# A minibinder against adenosylcobinamide kinase

The target was adenosylcobinamide kinase from Alkalicoccus.

Target sequence: MITFISGGARSGKSSFAEKEVLKQSPAPVFIATSSRSDEEMIFRIEKHQKDRASAFITKEAEFHIEDTLKQAALGEVLLVDCLTVWLNEAMFQQKKTKAEIMDIVENWCEIISAKDLNATFVSNDINEGGLPPDPGTQAYVEVLEKIHRKIIAHAEKVIQVRAGIPHYWKEGKL

Starting binder sequence: SPPVNMTELFDLLNYLIEKGILTEESGPKMFNEVIDEIVASEEGEITLDEFMKVLKRFLKENGQ

Computed backbone of the complex, before any changes:
């Protein structure tokens, strides 16, 4: 099962996602996508880790989400936070192409299905408006949108969080 | 028409609920219809014109 949660900066999407995942398992896996070399991101991870229940098992996967999913036990509950940071690493540090990135994301969905994993993905809302003329930023936004569409197509739950308030666009089968 | 991104789709659906064109119950159903249209399309996209066609069909089929 896949759950997709999006929201803006400071929307409360990560706290909401943590609470939802803890309803599914007393000992879920938290997959951290950020690099410890990013001081601002390190601070946010450490704050998140302090605020979560001690029951989470943290895995610092960074780019290597696929390997972490492969190592997960059958039926394991996982929280991936967040896709925006993962994509930045994939495109600008790992130098992956759009086609390679979309294949990687498809592989996540296949592993989740094959192992009956319960994965929740957290991502940022894509801002509408004029993009900077920088081709790298425009390419990033285009690929992030395609990742969102692919995950949403596979997801049984789709939730948008705004100002701490969740809106359920897809809730799964009754 | 240019493609509608997922954030714009959420904003459009929220607006239609605010205006009473959709409800809290029909909004998610309309969302699923749009996702099915995107998945069935060769481009993997939806334009505003295509969204409006899906909306008109949805309202007609759901008695709105």
């Amino acid at each position: 099962m896949i759950t997709f949660i999006s929201g803006g900066a400071r929307s409360g999407k990560s706290s909401f996602a943590e609470k939802e995942v803890l309803k599914q398992s007393p000992a879920p896996v938290f997959i951290a996508t950020s690099s410890r070399s990013d001081e601002e991101m390190i601070f946010r991870i450490e704050k998140h880790q302090k605020d979560r229940a001690s029951a989470f098992i943290t895995k610092e996967a960074e780019f290597h989400i696929e390997d972490t999913l492969k190592q997960a036990a059958l039926g394991e509950v996982l929280l991936v936070d967040c896709l925006t940071v993962w994509l930045n690493e994939a495109m600008f540090q790992q130098k992956k192409t759009k086609a390679e990135i979309m294949d990687i994301v498809e592989n996540w969905c296949e592993i989740i299905s094959a192992k009956d994993l319960n994965a929740t993905f957290v991502s940022n809302d894509i801002n509408e408006g004029g993009l900077p003329p920088d081709p790298g930023t425009q390419a990033y936004v285009e690929v992030l949108e395609k990742i969102h569409r692919k995950i949403i197509a596979h997801a049984e739950k789709v939730i948008q969080v705004r100002a701490g308030i969740p809106h359920y666009w897809k809730e799964g089968k009754l | 028409s240019p493609p509608v991104n997922m954030t714009e789709l959420f904003d459009l659906l929220n607006y239609l609920i605010e205006k009473g064109i959709l409800t809290e119950e029909s909004g998610p159903k309309m969302f699923n219809e749009v996702i099915d249209e995107i998945v069935a399309s060769e481009e993997g996209e939806i334009t505003l014109d295509e969204f409006m066609k899906v909306l008109k069909r949805f309202l007609k089929e759901n008695g709105q």

All structures and mutation effects described here came from computation, and none was measured by experiment.

## The binder's loops and first helix

The first design carried two mutations, N to D at position 32 and E to W at position 45. Provided both were present, the binder's hold was predicted to loosen relative to the starting sequence, which served as the reference. Binder N32, in helix 2, had only grazed target W169 and K170, while loop residue E45 had grazed target K146 and R149. The variant could not be placed reliably on the target. Losing an acid near two basic residues may have mattered, but neither mutation was tested alone.

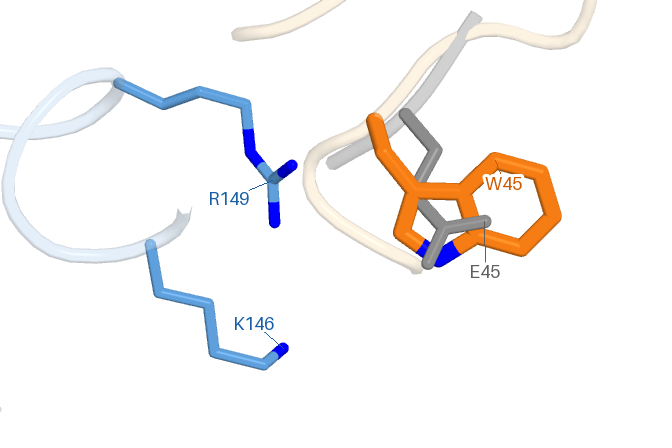
E to W at position 45 near target K146 and R149, with the old side chain gray, the new one orange and target residues blue. Dashes in these pictures mark polar contacts in a single prediction; the text goes by what most predictions agree on, which may be fewer bonds.

The binder bearing F to Q at position 10 was predicted to engage the target less tightly than the reference. Binder F10, in helix 1, had rested against target V158, Q160 and W169, and with glutamine no dependable binding mode emerged. A flexible polar amide was probably a poor substitute for a flat ring on this partly hydrophobic surface.

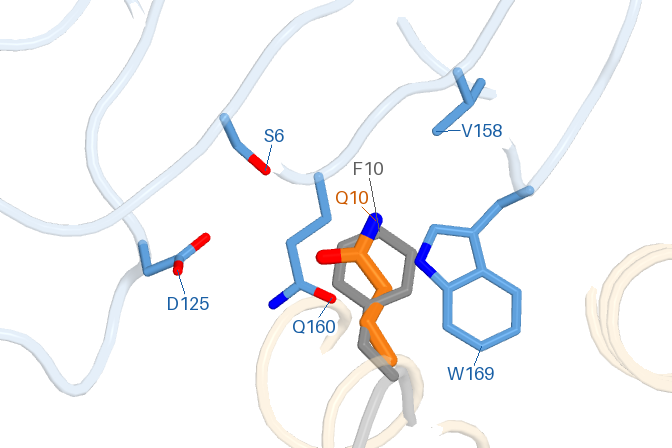
F to Q at position 10, with target V158, Q160 and W169.

The variant with N to G at position 14 was expected to keep about the affinity of the reference. Binder N14, in helix 1, had leaned on target W169, which glycine hardly reached. The asparagine therefore seemed to contribute little, and it stayed in the reference.

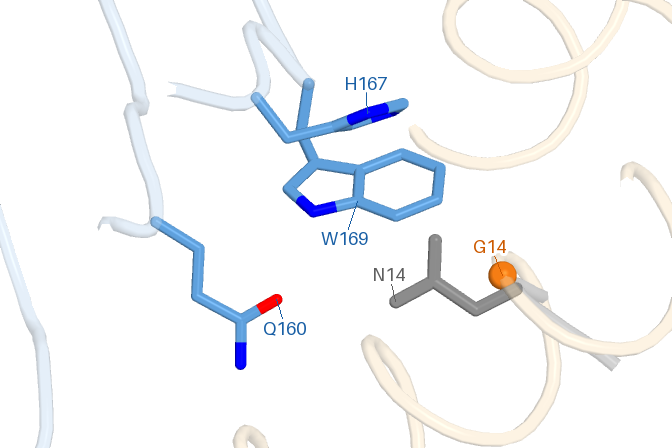
N to G at position 14, with target Q160, H167 and W169.

## Around target E145 and R149

With L to T at position 13 and G to A at position 44 applied, predicted binding was roughly maintained, and the reference stood. Threonine still met target W169 from helix 1. Alanine kept the loop's hydrogen bond to target R149, which used the backbone and so needed no particular side chain.

Elsewhere, binder D11 traded its salt bridge with target R162 for a hydrogen bond to Q160. Binder N5 and I35 gained contact with target I126 and K170, respectively, while binder M6 and F31 stopped packing against target E145 and I152. These shifts may have cancelled out.

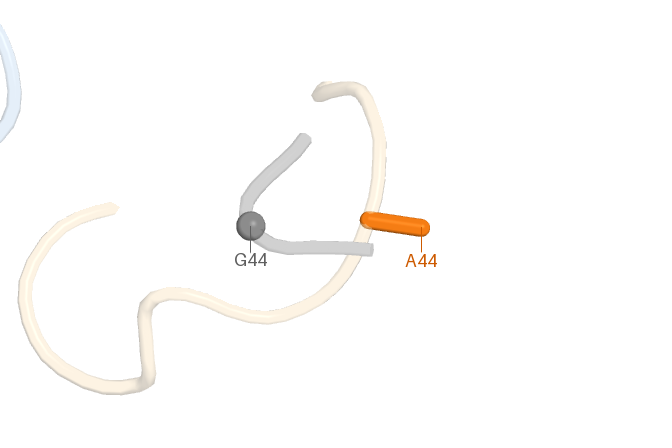
G to A at position 44, with no target residue close enough to draw.

Provided V to A at position 4 was present, the modelled hold on the target loosened. Binder V4, in the loop before helix 1, had only brushed target E145 and R149, yet the variant had no well-defined placement. Such faint contacts did not explain the loss.

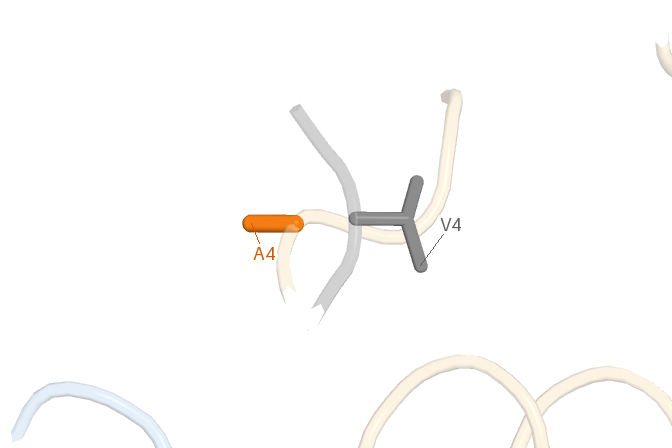
V to A at position 4, with no target residue close enough to draw.

The binder bearing M to K at position 6 engaged the target less tightly than the reference in the prediction. Binder M6, in helix 1, had nestled against target E145, R149 and I152 and made a backbone hydrogen bond to E145. Lysine left the binding mode uncertain. Although it could in principle pair with E145, its charge probably sat badly beside R149 and the hydrophobic I152.

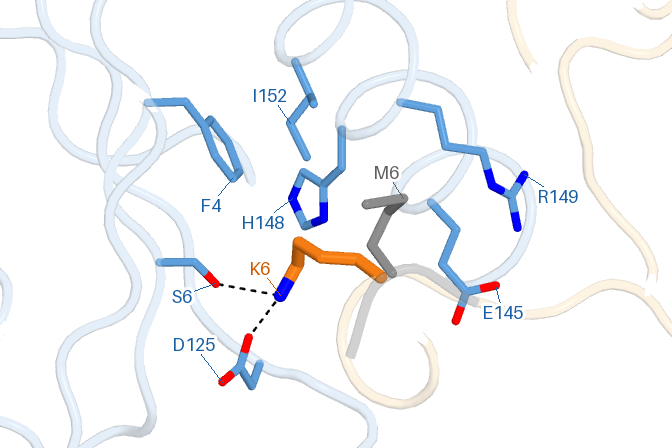
M to K at position 6, with target E145, R149 and I152 among its neighbors.

## The W169 surface and the flanking loops

The variant with F to Y at position 10 was predicted to gain affinity, and it became the reference. Tyrosine kept the ring against target Q160 and W169 but no longer packed against V158. Its hydroxyl may have suited the partly polar surroundings, although no new hydrogen bond appeared and the contacts alone did not account for the gain.

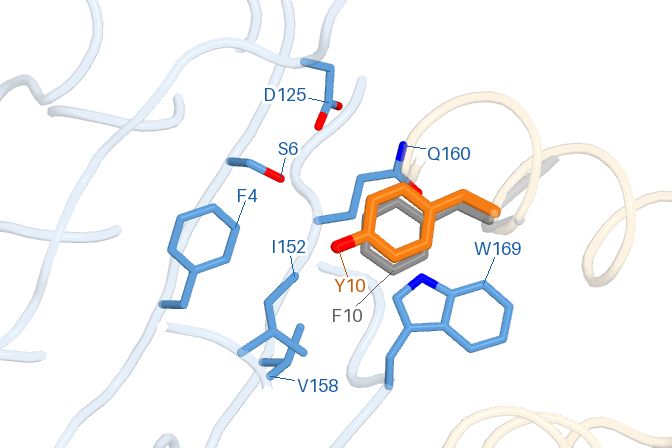
F to Y at position 10, with target V158, Q160 and W169.

With P to R at position 3 and E to Y at position 43 applied, computed binding was reduced. Neither residue at binder position 3 touched the target consistently. Loop residue E43 had made a backbone hydrogen bond to target K146, which tyrosine only skimmed. Losing that bond, or the acid near a lysine, may have hurt, as could losing the rigid proline.

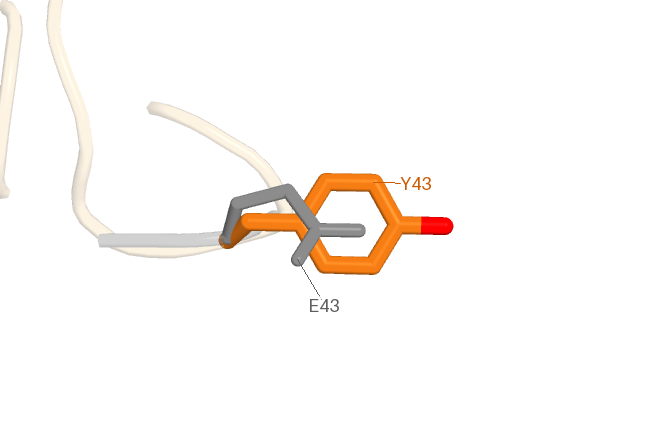
E to Y at position 43, with no target residue close enough to draw.

Provided Y to R at position 10 and G to W at position 27 were present, the hold was expected to loosen greatly. Binder Y10 had lain against target Q160 and W169, and G27 in helix 2 had just reached W169. No credible arrangement of the complex remained. Arginine put a charge in place of the ring, and tryptophan may have crowded the space by W169, so either could have been responsible.

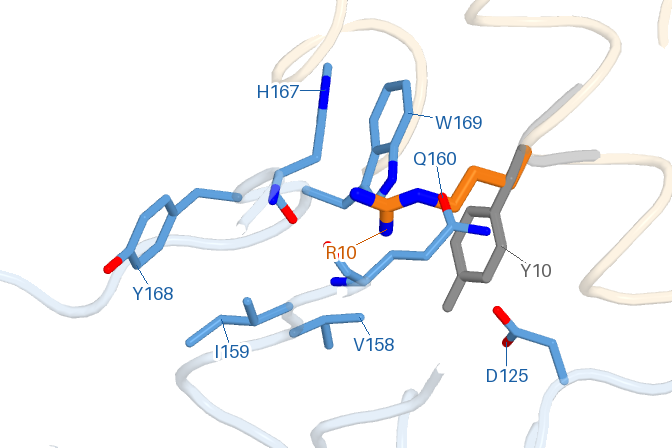
Y to R at position 10, laid onto the earlier design's pose, with target V158, Q160 and W169.

The binder bearing E to D at position 24 was predicted to engage the target about as tightly as the reference and was not carried forward. The shorter acid gave up a faint touch between this loop and target H167, apparently a dispensable one.

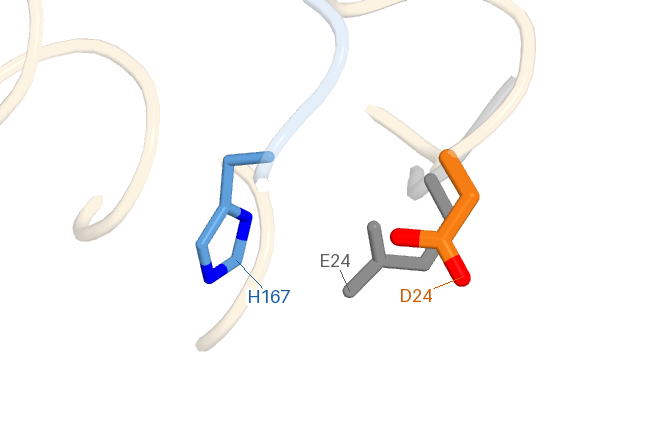
E to D at position 24, with target H167.

The variant with F to R at position 31 and E to D at position 45 was predicted to lose much affinity. Binder F31, in helix 2, had covered target I152, V158 and W169, and E45 had formed a salt bridge with target K146 in this reference. The variant could not be positioned with any certainty. Burying a charge against three hydrophobic residues seemed the likelier cause, but the shorter aspartate might also have missed K146.

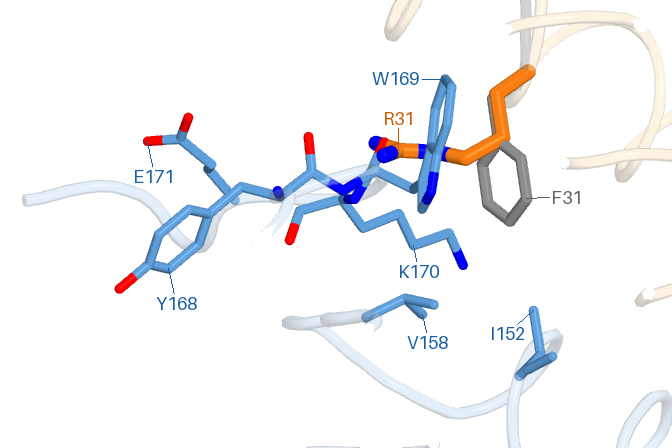
F to R at position 31, laid onto the earlier design's pose, with target I152, V158 and W169.

## Along helix 1, from target E145 to R162

With N to S at position 5 and N to H at position 14 applied, predicted binding was greatly enhanced, and this design became the reference. Binder N14 had packed only against target W169. Histidine packed against R162, H167 and W169 and hydrogen-bonded to Q160 and R162, while binder D11 lost its salt bridge with R162. In the loop, serine only grazed target E145, where N5 had packed. An imidazole ring can both pack and hydrogen-bond, making H14 the more plausible source of the gain, though it was never tested alone.

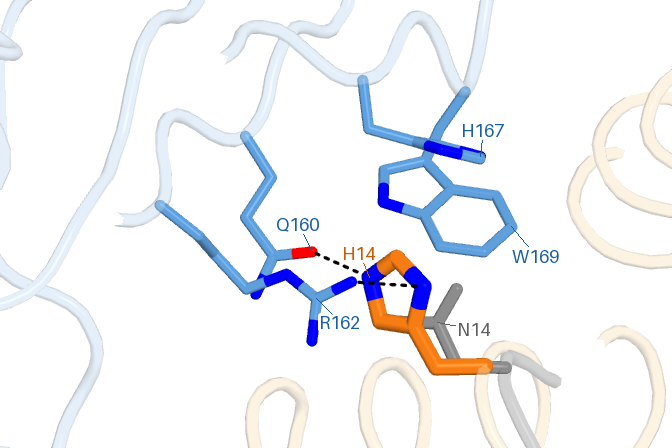
N to H at position 14, with target Q160, R162, H167 and W169.

Provided E to M at position 8 and I to V at position 21 were present, the modelled hold tightened, and both mutations joined the reference. Neither binder position, one in helix 1 and one in a loop, made lasting contact with the target before or after. The contacts thus left the gain unexplained.

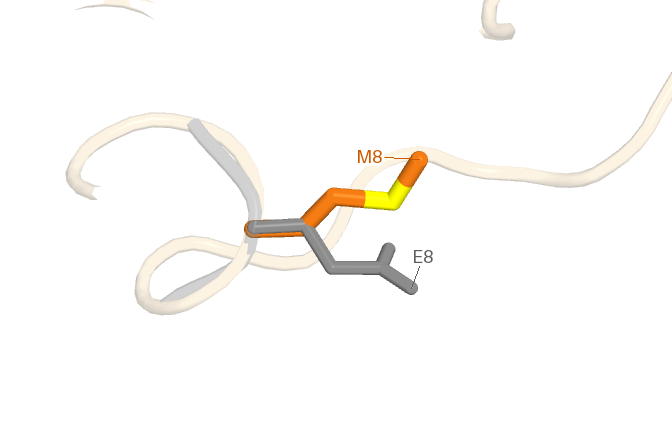
E to M at position 8, with no target residue close enough to draw.

The binder bearing Y to F at position 10 and E to P at position 24 was predicted to engage the target less tightly than the reference. Phenylalanine met target Q160 and W169 just as tyrosine had, and proline lost the light touch on target H167. The result agreed with the earlier preference for tyrosine, but proline might also have strained its loop.

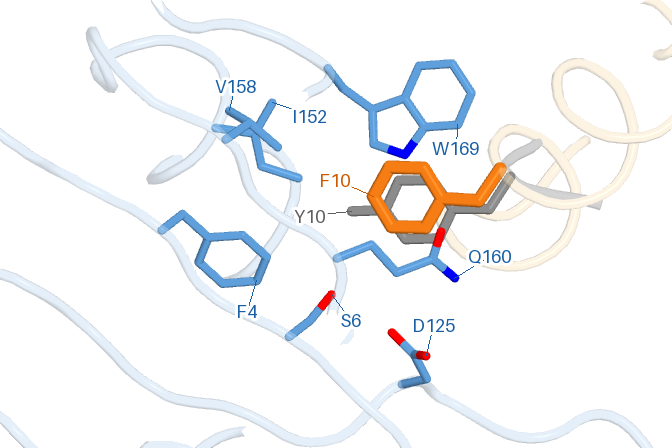
Y to F at position 10, with target V158, Q160 and W169.

The variant with Y to N at position 10 and E to W at position 43 was expected to lose a great deal of affinity. Binder Y10 had packed against target Q160 and W169, whereas E43 now only brushed target K146. No convincing complex was predicted. As with glutamine, a polar amide probably could not replace the ring, though the bulky tryptophan may have added to the loss.

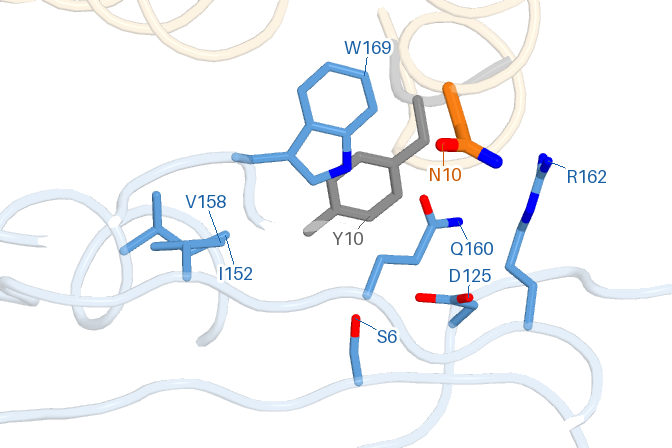
Y to N at position 10, laid onto the earlier design's pose, with target V158, Q160 and W169.

With S to R at position 5 and Y to T at position 10 applied, computed binding was sharply reduced. Where binder S5 had grazed target E145, arginine lay against I126, E128 and E145 and formed a salt bridge with E128. Threonine kept tyrosine's contacts with target Q160 and W169 and added a hydrogen bond to Q160. The new contacts did not explain the loss; perhaps exposed polar bonds could not repay the removal of a broad aromatic surface.

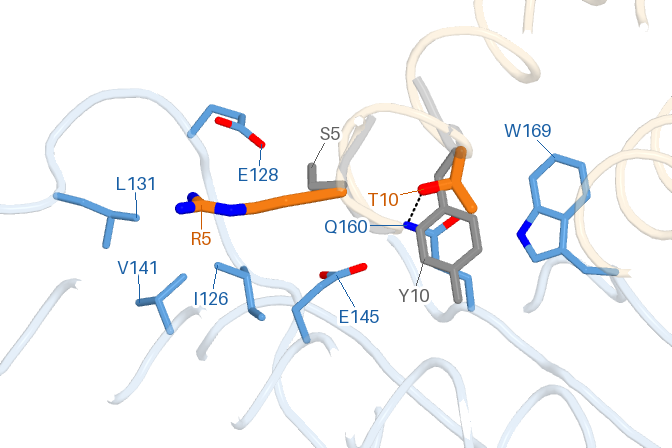
S to R at position 5 and Y to T at position 10, with target I126, E128, E145, Q160 and W169.

## The interface as a whole

The best design carried S5, M8, Y10, H14 and V21. It was predicted to bind far better than the start, with a confidently modelled interface.

Final binder sequence: SPPVSMTMLYDLLHYLIEKGVLTEESGPKMFNEVIDEIVASEEGEITLDEFMKVLKRFLKENGQ

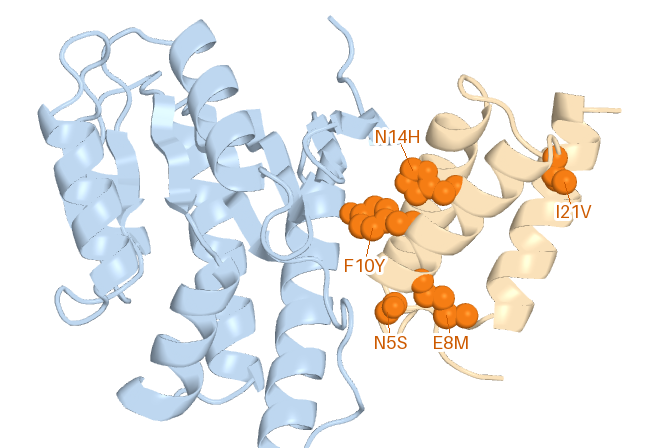
The whole final complex, with the target pale blue, the binder pale orange and side chains that differ from the start as orange spheres.

The predictions favored a binder that surrounded target W169, using Y10, L13, H14 and I17 from helix 1 and P28 and F31 from helix 2. Binder position 10 called for an aromatic ring, preferably tyrosine. Histidine at position 14, introduced alongside S5, appeared well suited to target Q160 and R162. Uncharged, hydrophobic side chains fitted binder positions 6 and 31, which joined I35 against target I152. Hydrogen bonds involving backbone atoms linked binder M6, T7 and G44 to target E145, I126 and R149, respectively.

The predictions disfavored nonaromatic polar residues at binder position 10, lysine at 6 and alanine at 4. Arginine at 31 and large aromatics at 27, 43 or 45 also looked best avoided, although each was tried only alongside another mutation.